# Recognizing a helical face of a Nitrogeniibacter hemerythrin family protein

A surface that mixes hydrocarbon with charge sets a binder two tasks. Its nonpolar side chains must be covered closely enough to exclude water, while its charged groups must either find partners or stay solvated. The helical site on this hemerythrin family protein from Nitrogeniibacter posed that problem, with leucines, alanines and aromatic rings lying among carboxylates and arginines.

Target sequence: MDLERSPQDGAPIVWEAGFETGIADMDEQHHILIDTLNEAQAKLRGEVRHEAIDQLLRDLLAYALYHFEAEEAMMQAADYAARQPETADAHVAQHREFAARIVAFRDRFTSTGELDREALLAFLGTWLREHILGIDQALARFIHAHPV

Starting minibinder, 79 residues: SRRRRRRRIMRRIRESYDEIIDTFFPLPSRIAASGSSSSSSSYEELLDDAIEDLFDLVRALRQSPEYAEFIEALRREAR

All structures and outcomes here came from a structural model and are plausible predictions, untested by experiment. Each candidate carried one new binder mutation and was compared with the parent, the best design up to that point.

## F55->Q

In helix 3 of the starting binder, F55 sat among target residues L65, F68, H95, R96 and A99. The glutamine candidate was a far poorer predicted binder. It could not be placed reliably on the target, probably because a polar amide was a poor substitute for a ring in this largely nonpolar pocket.

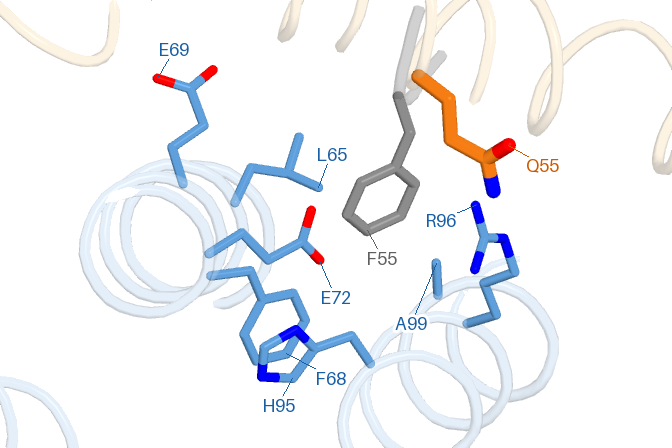
F55->Q, with the old side chain in gray, the new in orange, and target residues including L65, F68 and H95 in blue. The close-ups each come from a single predicted structure, whose polar contacts are dashed; the description keeps to bonds found in a majority of the models.

## F55->I

Isoleucine replaced the same ring, between target L65, F68 and H95. This candidate underperformed badly in silico. No dependable binding geometry emerged, suggesting that hydrophobicity alone did not satisfy the pocket.

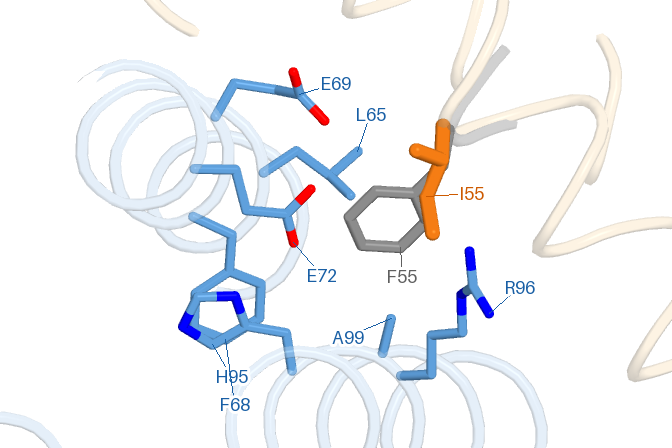
F55->I beside target L65, F68, H95 and A99.

## R30->L

Binder R30, in helix 2, had no lasting contact with the target. With leucine there, the candidate was about level with the parent by the score and was not kept. The leucine likewise found no steady partner, consistent with a position outside the interface.

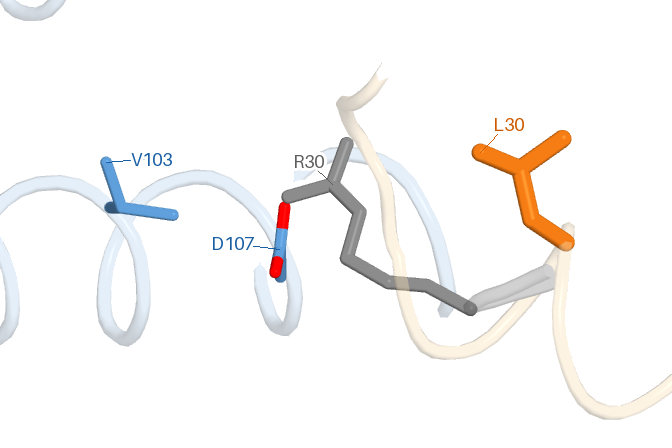
R30->L with target V103 and D107.

## R75->H

R75, in binder helix 4, formed a salt bridge with target D25. Histidine made a poorer predicted binder. It lay against target I32, while binder helix 1 lost packing against target I32, D59 and Y63. The cost may have come from these losses or from giving up an ion pair for a shorter, mostly neutral side chain.

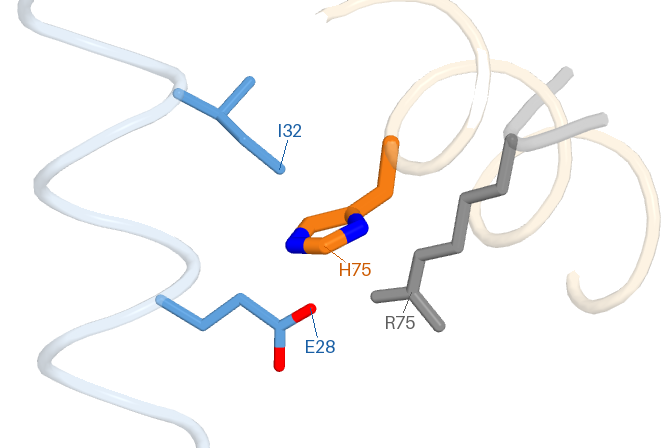
R75->H near target E28 and I32, with the parent overlaid on the candidate's pose.

## Y17->I

From binder helix 1, Y17 covered target A62, L65 and Y66. The isoleucine candidate was inferior by the score. Its side chain reached only target A62, apparently too short to span the patch that the ring had covered.

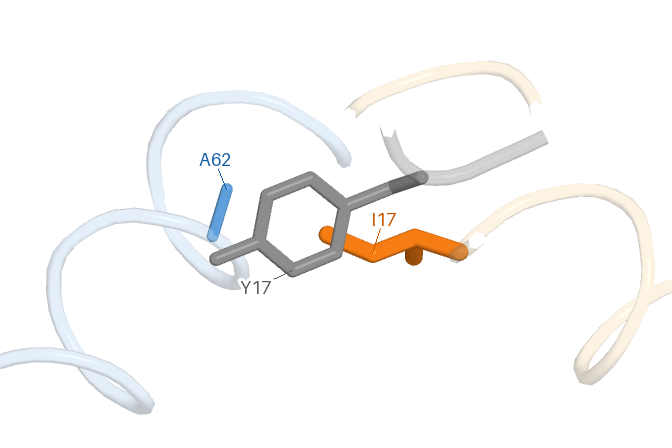
Y17->I at target A62, with the parent overlaid on the candidate's pose.

## F55->L

Leucine took the place of binder F55 in the pocket around target F68 and A99. The result was a much poorer predicted binder. Its position on the target was uncertain, so moving the aliphatic branch farther from the backbone seemed no remedy for losing the broad, flat ring.

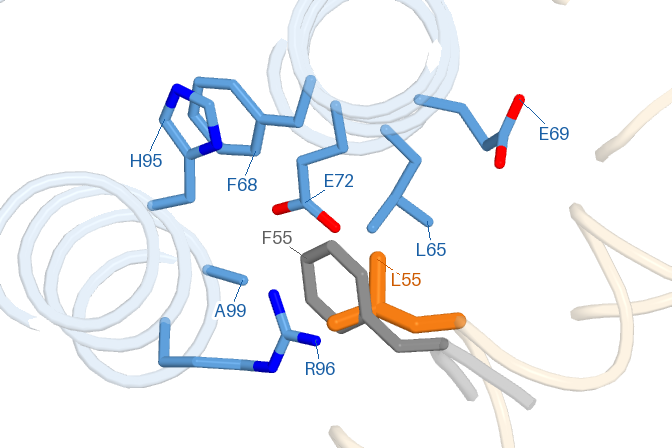
F55->L among target L65, F68, R96 and A99.

## I21->W

I21, in binder helix 1, rested on target L61, A62 and L65. The tryptophan candidate underperformed in silico. The indole met target R58 and L61, and binder Y43 lost its packing against target D107. The ring may have been too bulky for the surrounding surfaces to settle together.

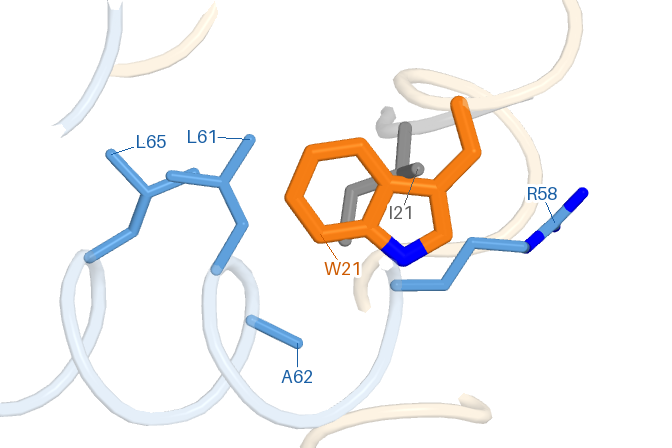
I21->W with target R58, L61, A62 and L65.

## Y17->G

Glycine removed the binder side chain that lay across target A62, L65 and Y66. This candidate was far inferior by the score. G17 only grazed target A62, and binder V58 parted from target L65. The penalty exceeded that of isoleucine, plausibly because glycine both uncovered the patch and loosened the helix.

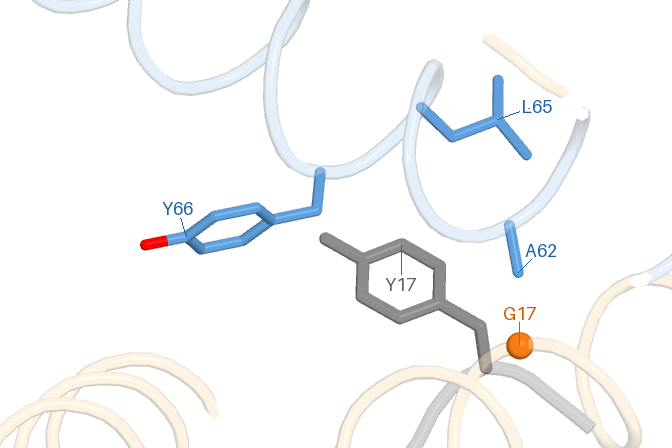
Y17->G opposite target A62, L65 and Y66.

## F55->H

Histidine put a different aromatic ring where binder F55 had met target L65, F68, H95, R96 and A99. It underperformed by a wide margin in silico, and the model gave no trustworthy arrangement of the complex. Taken together, the substitutions here implied that the pocket needed size, flatness and nonpolar character at once.

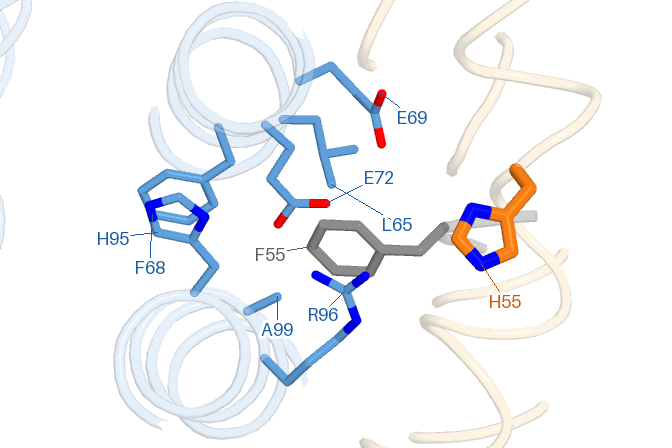
F55->H overlaid on the parent's pose, near target L65, F68 and H95.

## A32->K

A32, in binder helix 2, made no consistent contact with the target. The lysine candidate was a better predicted binder and became the parent. K32 reached target S111, and binder R2, R5 and R6 gained polar links to target D35, E28 and T36, respectively. Salt bridges from binder R6 to target D35 and from binder R75 to target D25 were lost. The long side chain may have helped by extending the interface, though its connection to the distant changes was unclear.

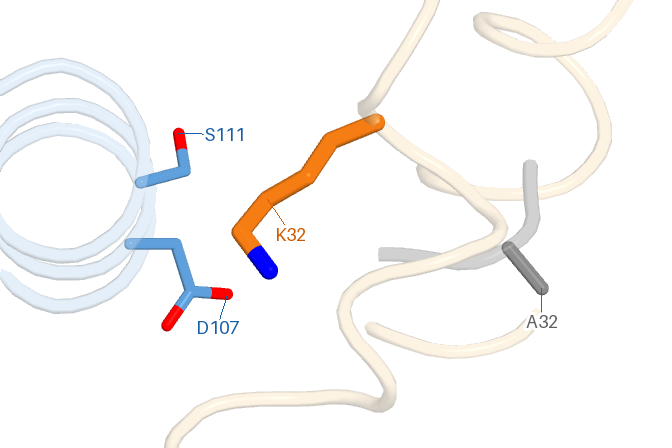
A32->K near target D107 and S111, with the earlier binder overlaid on the candidate's pose.

## D18->A

In the parent now carrying K32, D18 of helix 1 paired with target R58. Alanine left predicted binding essentially unchanged and was not adopted. It scarcely reached the arginine, so the salt bridge appeared dispensable, perhaps because binder D22 also engaged target R58.

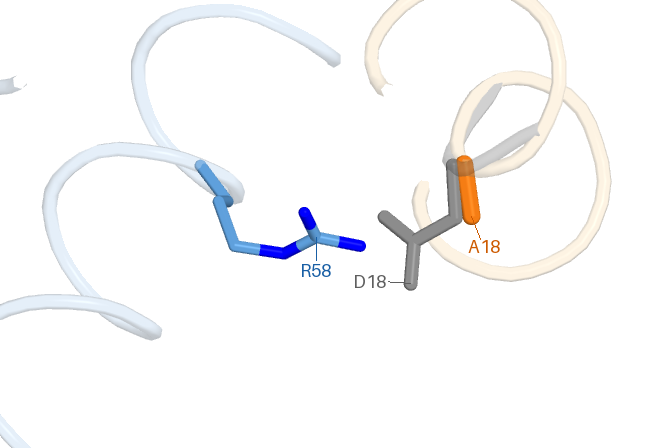
D18->A beside target R58.

## E52->D

E52, in binder helix 3, formed a salt bridge with target R96. Aspartate, with the same charge and one methylene fewer, gave a far poorer predicted binder. D52 made only marginal contact with the arginine, and binder helix 1 lost contacts with target I32, T36 and Q55. The carboxylate apparently needed the reach of glutamate.

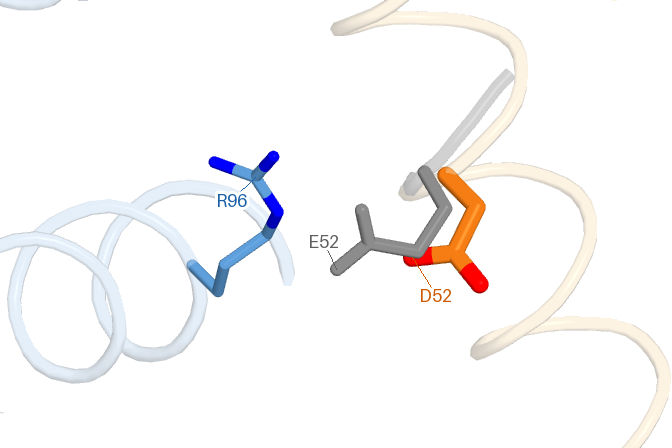
E52->D beside target R96.

## D18->V

Valine replaced binder D18, a salt-bridge partner of target R58. The candidate was inferior by the score. V18 hardly met the arginine, and binder R2 and R5 lost their ion pairs. Since alanine had been tolerated, the likelier fault was valine's β-branched shape, which is less comfortable in a helix.

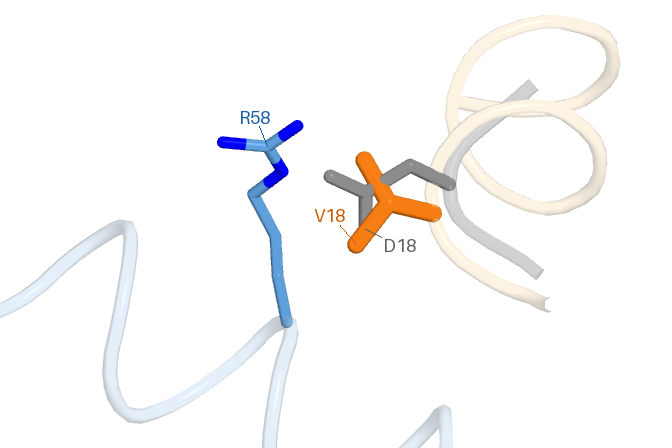
D18->V with target R58.

## R14->T

R14, in binder helix 1, lay along target Q55 and paired with target D59. Threonine underperformed heavily in silico. It touched target D59, A62 and Y63, while the binder's N-terminal arginines changed partners. The new packing presumably could not replace a positive charge facing an acidic surface.

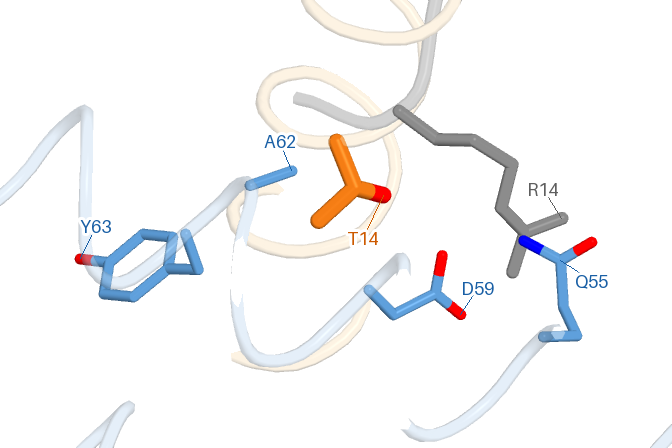
R14->T with target Q55, D59, A62 and Y63.

## M10->P

Binder M10, also in helix 1, leaned against target D59 and Y63. Proline made a poorer predicted binder. It held no steady contact, the binder shifted, and the salt bridges of binder R2 and R5 disappeared. Lacking a backbone amide hydrogen, proline probably disturbed the helix as well as removing methionine's packing.

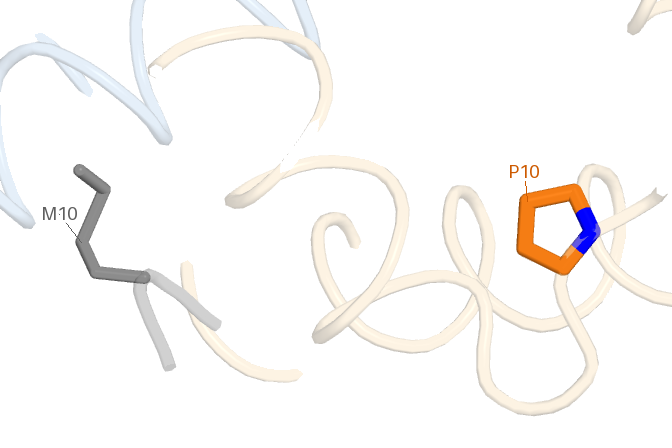
M10->P, with the parent overlaid on the candidate's pose and no target residue near enough to draw.

## R62->Y

R62, in binder helix 3, lay against target E69 and A73. The tyrosine candidate was greatly inferior by the score and had no reliable docked position. A rigid, neutral ring may have suited this acidic edge less well than a flexible cation.

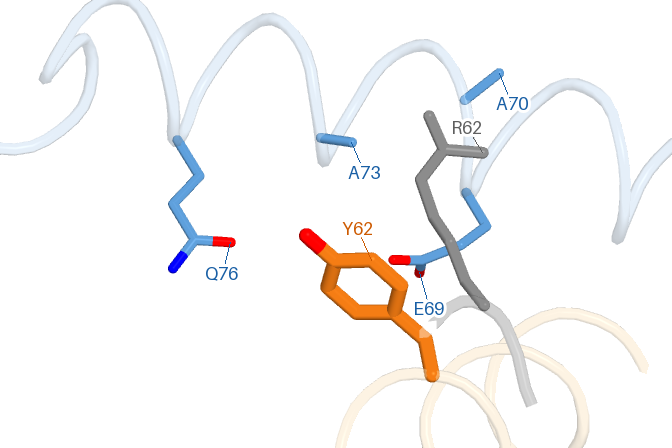
R62->Y overlaid on the parent's pose, with target E69, A70, A73 and Q76.

## I21->L

Binder I21, which contacted target L61, A62 and L65, was exchanged for its isomer leucine. The candidate outperformed the parent in silico, and L21 was carried forward with K32. The leucine settled against target R58 and L61. Nearby, binder F24 gained contact with target V103, and binder F25 with target L61 and R106.

Tryptophan had touched the same target residues as leucine and fared worse than its own parent, so those partners alone did not explain the gain. Leucine's moderate size and good helix propensity may have let the neighboring rings seat more closely.

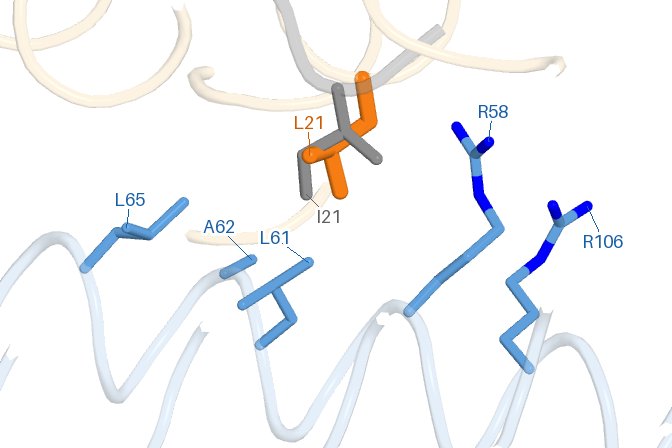
I21->L with target R58, L61, A62, L65 and R106.

## Y17->F

Phenylalanine removed only the hydroxyl from binder Y17, which still covered target A62, L65 and Y66. The candidate was a far poorer predicted binder. The ring now met target L61, A62 and L65, and the binder shifted, losing the salt bridges of its R2 and R5. The hydroxyl may have helped to orient the ring, but the parent showed no hydrogen bond from it to the target, and the contacts left the size of the penalty unexplained.

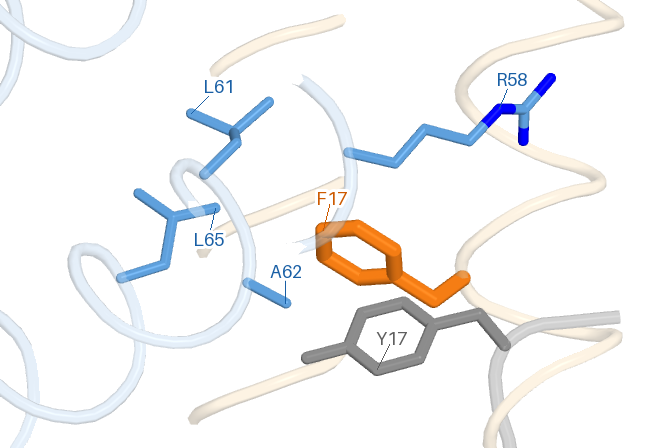
Y17->F near target R58, L61, A62 and L65, with the parent overlaid on the candidate's pose.

## A78->R

A78, near the end of binder helix 4, only brushed target E28. The arginine candidate underperformed severely in silico. R78 made a glancing contact with target E39 in a displaced complex, where binder R2, R5 and R6 lost contacts with target D35, E28 and I32. The added cation may have competed with those arginines for the same acidic region.

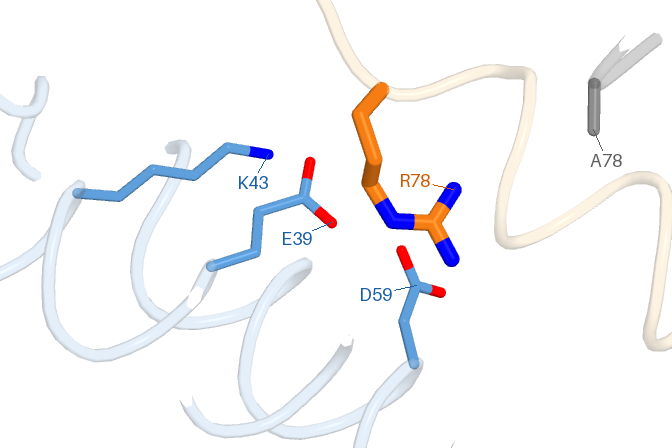
A78->R with target E39, K43 and D59, and the parent overlaid on the candidate's pose.

## The design with A32->K and I21->L

The best design combined A32->K and I21->L. It was a far better predicted binder than the starting design, and its interface was modelled with confidence.

Final sequence: SRRRRRRRIMRRIRESYDEILDTFFPLPSRIKASGSSSSSSSYEELLDDAIEDLFDLVRALRQSPEYAEFIEALRREAR

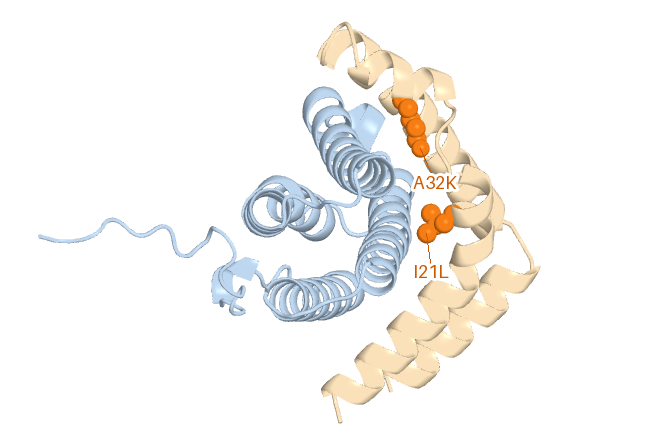
The final complex, with the target in pale blue, the binder in pale orange, and binder K32 and L21 as orange spheres.

## What the target asked of a binder

The predictions favored a nonpolar core built from binder helices 1 and 3. It rested on phenylalanine at 55, in the pocket by target F68, and tyrosine at 17, across target A62, L65 and Y66. No replacement tried matched either ring. Leucine was preferred at binder position 21, beside the packing of binder F24 and F25.

Around that core, the predictions favored long side chains on the binder: arginine at 14 for target D59, glutamate at 52 for target R96, arginine at 62 near target E69, methionine at 10 against target Y63, and lysine at 32 toward target S111. Binder position 30 tolerated leucine, and position 18 tolerated alanine.

The model argued against trimming the core rings, shortening the charged side chains at binder positions 14, 52 and 75, and placing tryptophan at 21, tyrosine at 62 or arginine at 78. It also disfavored proline at 10, glycine at 17 and valine at 18, all likely to strain helix 1. Even changes as small as Y17->F and E52->D carried large predicted costs, so chemical similarity was no assurance of fit at this site.